The site on this target, a bacterial HicA family toxin of a type II toxin-antitoxin system, poses a mixed chemical problem. Along a helix and the neighbouring strands and loops, arginines sit among isoleucines, alanines and a tyrosine, so a binder has to cover greasy surface without leaving charged or polar groups buried and unpaired.

Target sequence: MTRKAKLYAKARVNPRGLRFAEFVALVKAFGFAFDHQTGSHRIHKHATIGRIVNVQPASDGKAKAVQVRAFLAIIERYGLSLEDEG

Starting antibody Fv: VH: QVQLVQSGAEVKKPGSSVKVSCKASGGSFNTVASSWVRQAPGQGLEWMGWILHGSGKTNYAQKFQGRVIITADESSNTAYMELNSLKSEDTAVYYCAKEPQYLDPSDPDSQVPALIIWGQGTMVTVSS VL: DIVLTQTPLSLPVSLGDQASISCRSSQSLLAADGYNELHWYLQKPGQSPKLLIYKASNRYSGVPDRFSGSGSGTDFTLKISRVEAEDLGVYFCSQNLTSRSITFGAGTKLELK

A model of the two together, with the target as the first chain:
Amino acid sequence: MTRKAKLYAKARVNPRGLRFAEFVALVKAFGFAFDHQTGSHRIHKHATIGRIVNVQPASDGKAKAVQVRAFLAIIERYGLSLEDEG
Amino acid sequence: QVQLVQSGAEVKKPGSSVKVSCKASGGSFNTVASSWVRQAPGQGLEWMGWILHGSGKTNYAQKFQGRVIITADESSNTAYMELNSLKSEDTAVYYCAKEPQYLDPSDPDSQVPALIIWGQGTMVTVSS
Amino acid sequence: DIVLTQTPLSLPVSLGDQASISCRSSQSLLAADGYNELHWYLQKPGQSPKLLIYKASNRYSGVPDRFSGSGSGTDFTLKISRVEAEDLGVYFCSQNLTSRSITFGAGTKLELK
């Protein structure tokens, strides 16, 4: 299992356990790229479908679980996959 | 404001094919996905399939798999639905409908994951 | 495929009545983000469908606040607090939980008594 596939599995099992840097890496692995920042909101946009994911660090250096779950819902809704498989 | 304009009504014989067009006008073609939905006379809505515009990836309802081809032409802002091997039960109004991405990008919950822009519909009649 | 069952299929009302329409899903529509991928459309006679409610309870832009959606998992309700003439037509629930299948309920016709 690749590093990206391990991050994806981790996010699905325990979204609260994902570090901020791990969540950023995972979001990029599914084809999202940094678009802009407003305050602490780091908006990432999918290059081909145009949907966005907001990525913010929690106070403990982890990703916000609500944002990890929102990302996972987008992945399933649009049938997105890890880019290195395409 | 984006509007979807579909091609005109068609009368077809059983066994033939139809290709319905759906052109975006009045704004930029800035959408996530185009779906095709049909409605037989006096009946409900039936999803046929969709295309993700950026990737060209398609998914078809199982009922139409093998008979439907959905495509998009980026240069003309037009989506197409082709239905082959027509039968009388394919008589329906065919709609194109789209998920646009014009929501507040700072709030991920503002992205509406639903069909908000609908074409006017195209009546396809299949009779011998 | 996910089957959506709407009840009633016909709902006769007087103007000013409260109306309630049910949509039941054959499986949970709860997505990973904690929201339900259940949407409501109104189709007026001779018109294309229009979105009213998305993700079970969110009113789309321009939809009057007399419309409300509720429910979770498999059971969902659309309510109209005071029916107006412009609300008459056919209401459809729809689900798009995954990319593989989008389905609609059979519709509920809201009509005058």

The structures and binding effects described here are all computed, and none has been measured. Binder residues are marked HC (heavy chain) or LC (light chain), and unmarked residues belong to the target. Numbering runs sequentially along each chain.

## Variant 1: HC 55 and LC 96

We begin with HC Ser55→Thr + LC Asn96→Asp. HC Ser55, in CDR-H2, only grazes Thr48, while LC Asn96, in CDR-L3, lies against Arg77 and hydrogen-bonds to it through its backbone. Relative to the start, the pair makes a much better predicted binder and becomes the working design.

HC Thr55 packs on Thr48, and LC Asp96 adds a salt bridge to Arg77 while keeping the old contacts. Giving that arginine a countercharge without adding bulk is a plausible explanation, though either replacement could contribute.

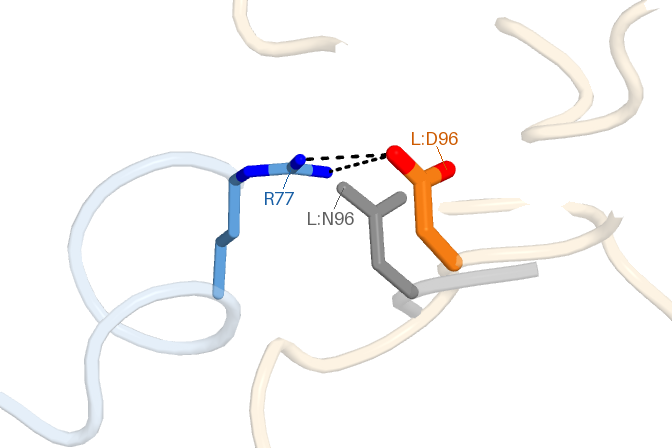
LC Asn96→Asp beside Arg77, with the old side chain gray, the new one orange and the target blue. Only one of the repeated predictions is pictured each time, with dashes for its possible hydrogen bonds; a bond that most other predictions lack is treated as absent in the text.

## Variant 2: HC 99 and LC 97

In HC Glu99→Lys + LC Leu97→Thr, the CDR-H3 glutamate forms salt bridges with Arg51 and Arg77, and the leucine hardly reaches Arg77. Predicted binding goes down sharply.

No reliable pose emerges, so there are no new contacts to read. A positive charge between two arginines is the obvious suspect.

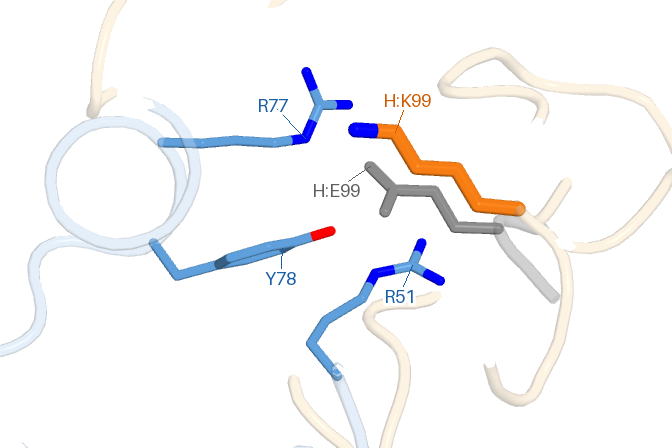
HC Glu99→Lys, laid onto the earlier pose, with Arg51, Arg77 and Tyr78.

## Variant 3: HC 55, LC 33 and LC 96

Next comes HC Thr55→Pro + LC Asp33→Gly + LC Asp96→Gly. HC Thr55 rests on Thr48, LC Asp33 in CDR-L1 covers Arg69 and Ala73, and LC Asp96 pairs with Arg77. The combination probably impairs binding, going by the prediction.

HC Pro55 touches Thr48 and Ile49, but LC Gly33 makes little contact and LC Gly96 keeps only the backbone hydrogen bond. Removing acidic side chains from beside the helix's arginines likely costs more than the proline adds.

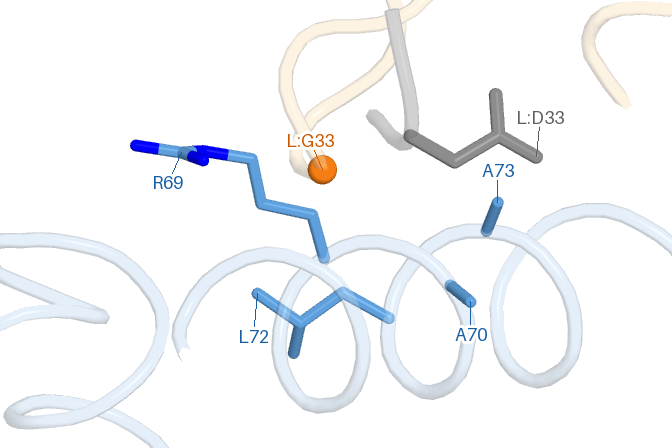
LC Asp33→Gly near Arg69, Ala70, Leu72 and Ala73.

## Variant 4: HC 113 and LC 98

With HC Pro113→Tyr + LC Thr98→Leu, the outgoing CDR-H3 proline lies against Arg51 and Arg77, with a backbone hydrogen bond to the latter. The threonine skims Glu76 and Arg77. In predicted binding, this variant is superior to the working design and replaces it.

HC Tyr113 packs on both arginines, LC Leu98 packs on Glu76, and HC Val112 gains a backbone hydrogen bond to Arg51. An aromatic ring suits arginine's flat, charged end, which may explain some of the shared gain.

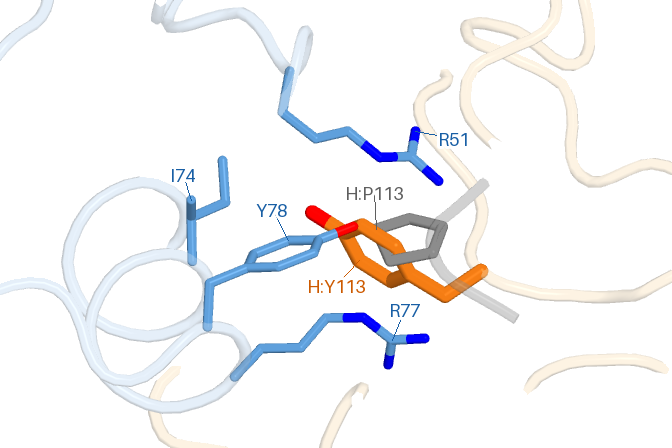
HC Pro113→Tyr with Arg51, Ile74, Arg77 and Tyr78.

## Variant 5: HC 107, HC 113 and LC 32

This variant is HC Asp107→Asn + HC Tyr113→Asp + LC Ala32→Ser. HC Asp107 has no lasting target contact, HC Tyr113 lies against Arg51 and Arg77, and LC Ala32 rests on Leu72 and Ala73. The result is a far poorer predicted binder than the working design.

HC Asp113 forms a salt bridge with Arg77 but leaves Arg51. The pose shifts, CDR-H3 loses contacts with Ile43 and Ile52, and LC Ser32 only skims the helix. The new charge pair apparently cannot make up for the lost packing.

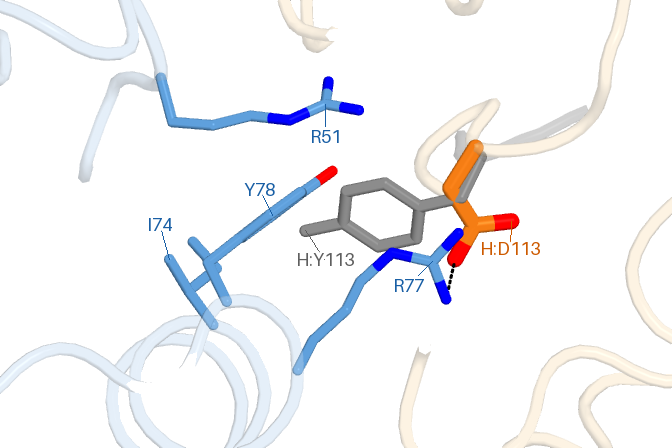
HC Tyr113→Asp with Arg51, Ile74, Arg77 and Tyr78.

## Variant 6: HC 112 and LC 99

In HC Val112→Ile + LC Ser99→Gly, the valine's backbone hydrogen-bonds to Arg51. The serine bonds to the Arg77 backbone through both its own backbone and its hydroxyl, and touches Tyr78. Predicted binding stays about put, and the working design is unchanged.

Both new residues keep the backbone hydrogen bonds, suggesting that the main chain matters most at these positions.

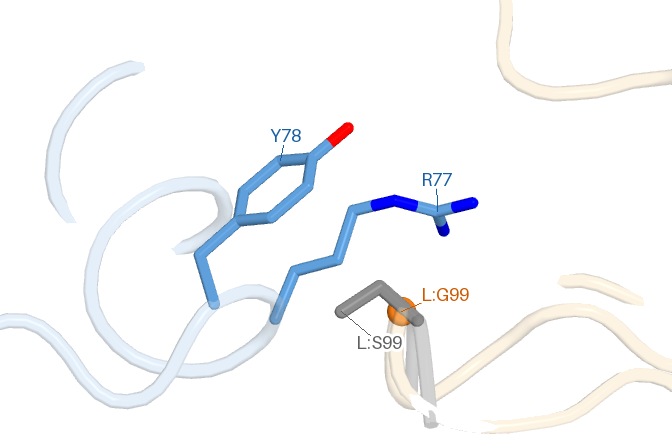
LC Ser99→Gly beside Arg77 and Tyr78.

## Variant 7: LC 31 and LC 99

Here we have LC Ala31→Glu + LC Ser99→Arg. The alanine brushes Ala73, and the serine sits against Tyr78 and the Arg77 backbone. The pair is expected to impair binding severely.

LC Arg99 puts positive charge close to Arg77. That arginine now pairs with LC Glu31 and LC Glu37 but loses HC Glu99. Repulsion and the disrupted pairing probably outweigh the new salt bridges.

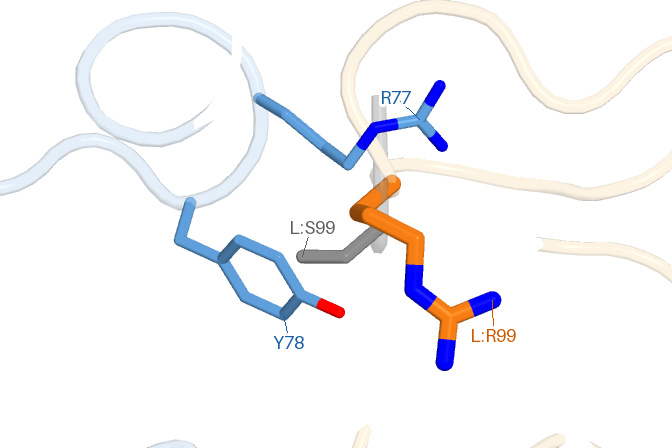
LC Ser99→Arg beside Arg77 and Tyr78.

## Variant 8: HC 113 and LC 33

HC Tyr113→Val + LC Asp33→Glu changes the ring against Arg51 and Arg77 and the acid against Arg69 and Ala73. As modelled, the variant binds far less well than the working design.

HC Val113 reaches only Arg77, and LC Glu33 only Arg69. LC Ala32 comes off the helix, and LC Ser99 loses its main-chain bond to Arg77. Charge is conserved, so shape is the likely problem, at either position or both.

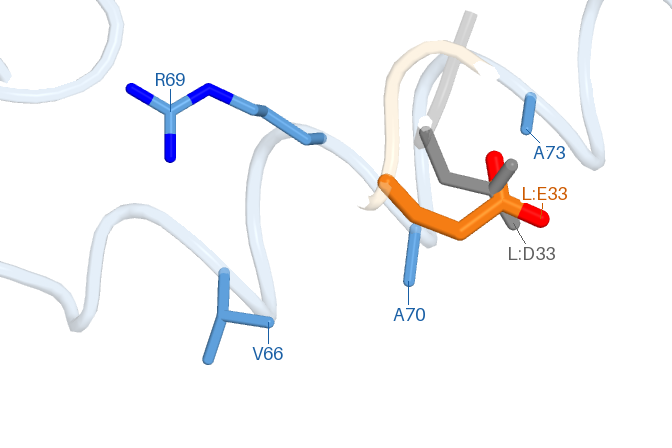
LC Asp33→Glu near Val66, Arg69, Ala70 and Ala73.

## Variant 9: HC 55 and HC 108

In HC Thr55→Leu + HC Pro108→Asn, the threonine touches Thr48 and hydrogen-bonds to its backbone. The CDR-H3 proline lies across His41, Ile43 and Asn54 on the target's strands. Compared with the working design, this is a much poorer predicted binder.

HC Leu55 packs on Thr48 and Ile49 without the hydrogen bond, and HC Asn108 engages only Asn54. The pose shifts and other CDR-H3 contacts fall away. The proline may both cover the strands and hold the loop in shape.

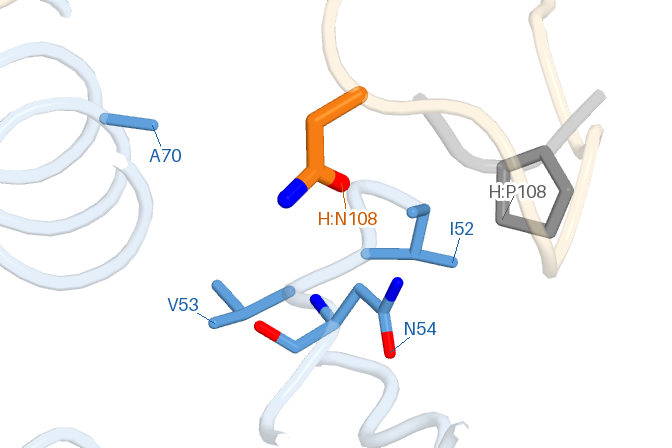
HC Pro108→Asn, with the old binder laid onto the new pose, near Ile52, Val53, Asn54 and Ala70.

## Variant 10: HC 55, HC 112 and HC 113

HC Thr55→Ser + HC Val112→Ile + HC Tyr113→Asp alters the contact with Thr48, the residue whose backbone bonds to Arg51, and the ring against Arg51 and Arg77. Computed binding goes down steeply.

HC Ser55 still holds Thr48, but HC Ile112 hardly reaches Arg51. HC Asp113 again pairs with Arg77 while the pose shifts and contact with Ile52 weakens. Since HC Ile112 is tolerated in variant 6, suspicion falls on losing the tyrosine, as in variants 5 and 8.

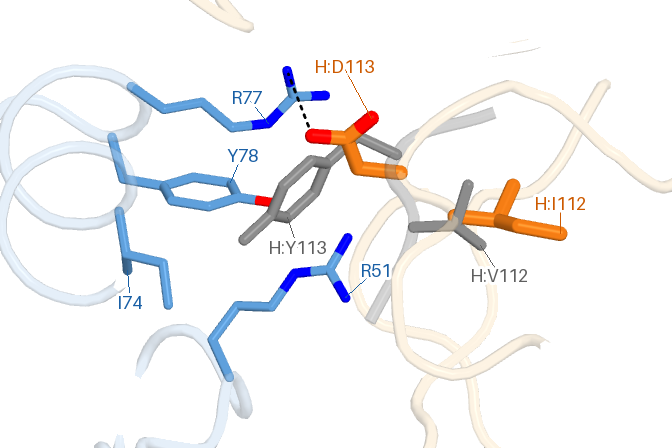
HC Tyr113→Asp + HC Val112→Ile with Arg51, Ile74, Arg77 and Tyr78.

## Variant 11: HC 54, HC 55 and LC 32

In HC Gly54→Ala + HC Thr55→Ser + LC Ala32→Ser, the glycine has no steady contact, the threonine holds Thr48, and the alanine rests on Leu72 and Ala73. The prediction is that these replacements improve binding, and all three enter the working design.

HC Ala54 brushes the Ala47–Gly50 stretch, and HC Ser55 preserves the hydrogen bond to Thr48. LC Ser32 stays on Leu72 and bonds to Glu76, while HC Asp109 gains a bond to Gln67. These added polar contacts may be what helps. LC Ser32 makes no such bond in the shifted pose of variant 5, so its value seems to depend on context.

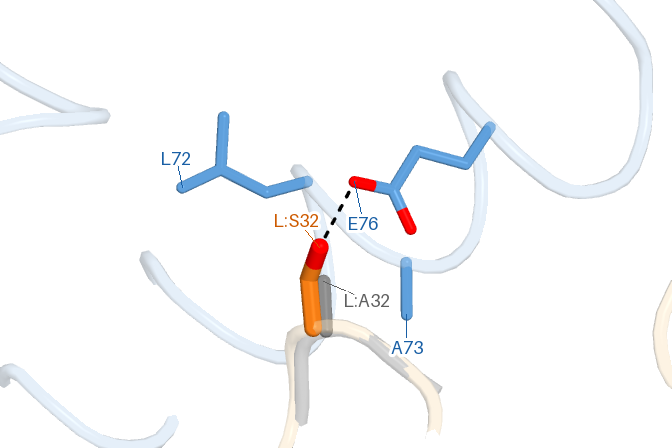
LC Ala32→Ser beside Leu72, Ala73 and Glu76.

## Variant 12: HC 52 and LC 33

Now consider HC Leu52→Met + LC Asp33→Pro. The CDR-H2 leucine packs on Ile49, and the aspartate on Arg69 and Ala73. In modelled binding, the variant is greatly inferior to the working design.

Both new residues keep those partners, so direct contacts explain little. However, LC Ser32 leaves Leu72 and LC Ser99 loses its hydrogen bonds to Arg77, hinting that the light chain sits less well without LC Asp33.

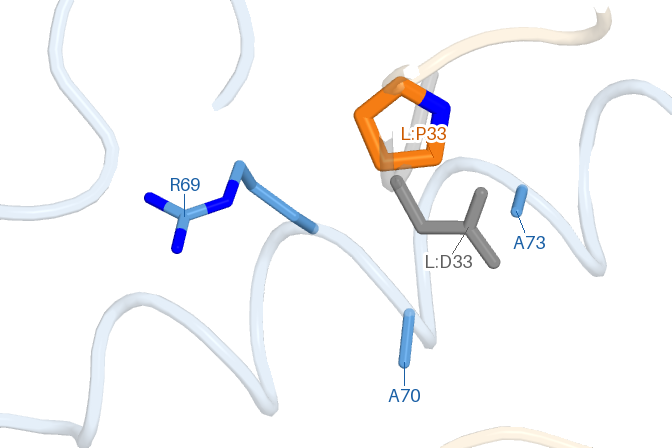
LC Asp33→Pro near Arg69, Ala70 and Ala73.

## Variant 13: HC 52 and HC 111

In HC Leu52→Ile + HC Gln111→Asn, the leucine touches Ile49. The CDR-H3 glutamine lies on Ile52 and hydrogen-bonds to its backbone and to Arg51. This makes a poorer predicted binder than the working design.

HC Ile52 keeps Ile49, but HC Asn111, one carbon shorter, seems unable to reach the glutamine's hydrogen-bond partners. HC Gln101 takes over the bond to the target's Ile52, while HC Glu99 loses its salt bridge to Arg77.

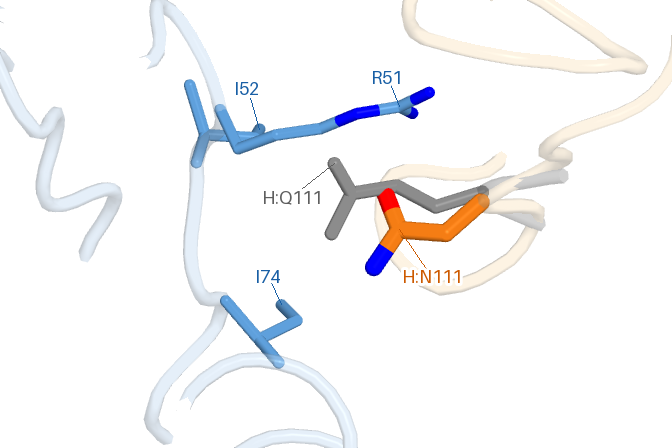
HC Gln111→Asn near Arg51, Ile52 and Ile74.

## Variant 14: HC 55 and HC 109

HC Ser55→Arg + HC Asp109→Gly replaces the serine bonded to the Thr48 backbone and the CDR-H3 aspartate bonded to Asn54 and Gln67. Predicted binding drops a long way.

HC Arg55 packs on Ala47 and Thr48 without a hydrogen bond, and HC Gly109 has no stable contact. HC Pro108 also leaves Asn54, and HC Gln111 loses its bond to Arg51. Polar anchors disappear in both loops, and either loss could be responsible.

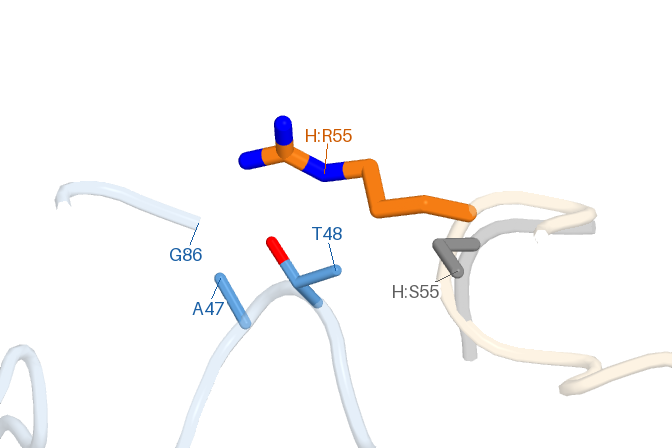
HC Ser55→Arg near Ala47, Thr48 and Gly86.

## Variant 15: HC 55 and LC 98

In HC Ser55→Thr + LC Leu98→Glu, the serine holds Thr48, and the leucine now only brushes Glu76 and Arg77. The pair probably impairs binding heavily, according to the prediction.

HC Thr55 and LC Glu98 hardly touch the target, and HC Asp109 loses Gln67. Threonine serves in earlier working designs, so an acid placed near Glu76 is a reasonable suspect, but the contacts do not account for so large a drop.

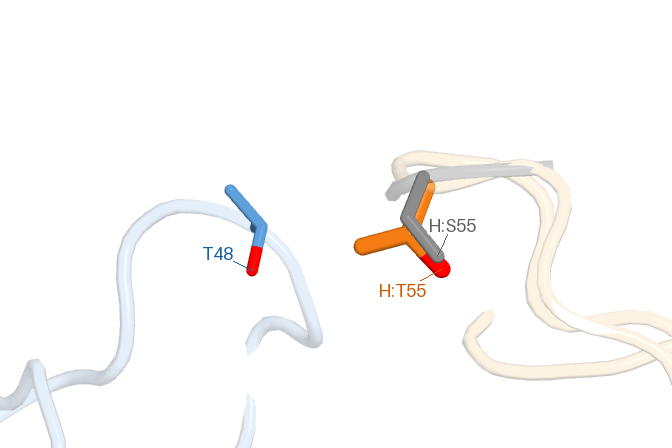
HC Ser55→Thr beside Thr48, with the old binder laid onto the new pose.

## Variant 16: HC 102 and LC 99

With HC Tyr102→Phe + LC Ser99→Ala, both side chains give up a hydroxyl. The CDR-H3 tyrosine packs on Ile52, while the serine touches Arg77 and Tyr78 and hydrogen-bonds to the Arg77 backbone. Predicted binding is about on par with the working design, which stays as it is.

HC Phe102 still covers Ile52, and LC Ala99 keeps the packing and the main-chain bond. Neither hydroxyl appears essential.

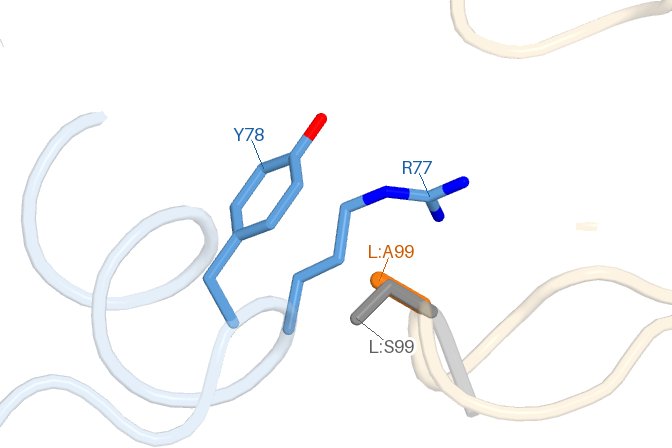
LC Ser99→Ala beside Arg77 and Tyr78.

## What the target wants from a binder

The best design overall is variant 11, predicted to bind far better than the start, with a confidently modelled interface. Its net changes are HC Gly54→Ala + HC Pro113→Tyr + LC Ala32→Ser + LC Asn96→Asp + LC Thr98→Leu, with HC 55 back at serine.

Final sequence: VH: QVQLVQSGAEVKKPGSSVKVSCKASGGSFNTVASSWVRQAPGQGLEWMGWILHASGKTNYAQKFQGRVIITADESSNTAYMELNSLKSEDTAVYYCAKEPQYLDPSDPDSQVYALIIWGQGTMVTVSS VL: DIVLTQTPLSLPVSLGDQASISCRSSQSLLASDGYNELHWYLQKPGQSPKLLIYKASNRYSGVPDRFSGSGSGTDFTLKISRVEAEDLGVYFCSQDLLSRSITFGAGTKLELK

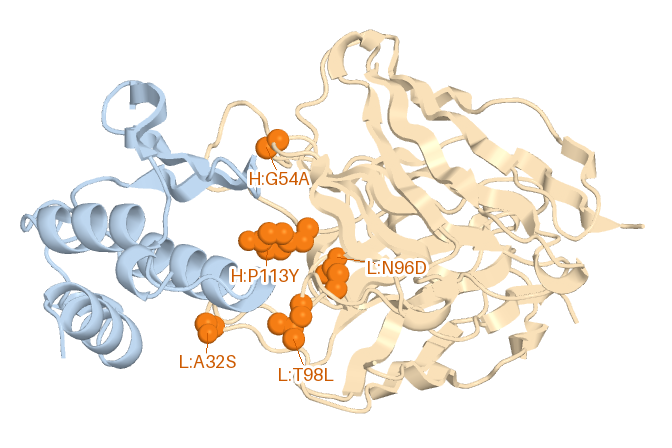
The whole final complex, with the target pale blue, the binder pale orange and the side chains that differ from the start as orange spheres.

The predictions favor a binder built around Arg51 and Arg77, with acids at HC 99 and LC 96 and a tyrosine at HC 113 lying against both arginines. Along the strands, they favor proline at HC 108, aspartate at HC 109, the full reach of glutamine at HC 111, and an aromatic ring at HC 102 over the target's Ile52. At the edges, they favor a small hydroxyl residue at HC 55 for Thr48, leucine at HC 52 for Ile49, and LC Ser32 and LC Asp33 against the helix. LC 99 appears to accept serine, alanine or glycine, and HC 112 valine or isoleucine.

They disfavor positive charge near the arginine pair, trading the HC 113 ring for a smaller side chain even when a salt bridge results, and shortening the polar side chains that anchor CDR-H3. Every variant changes several residues together, so these preferences for single positions remain inferences.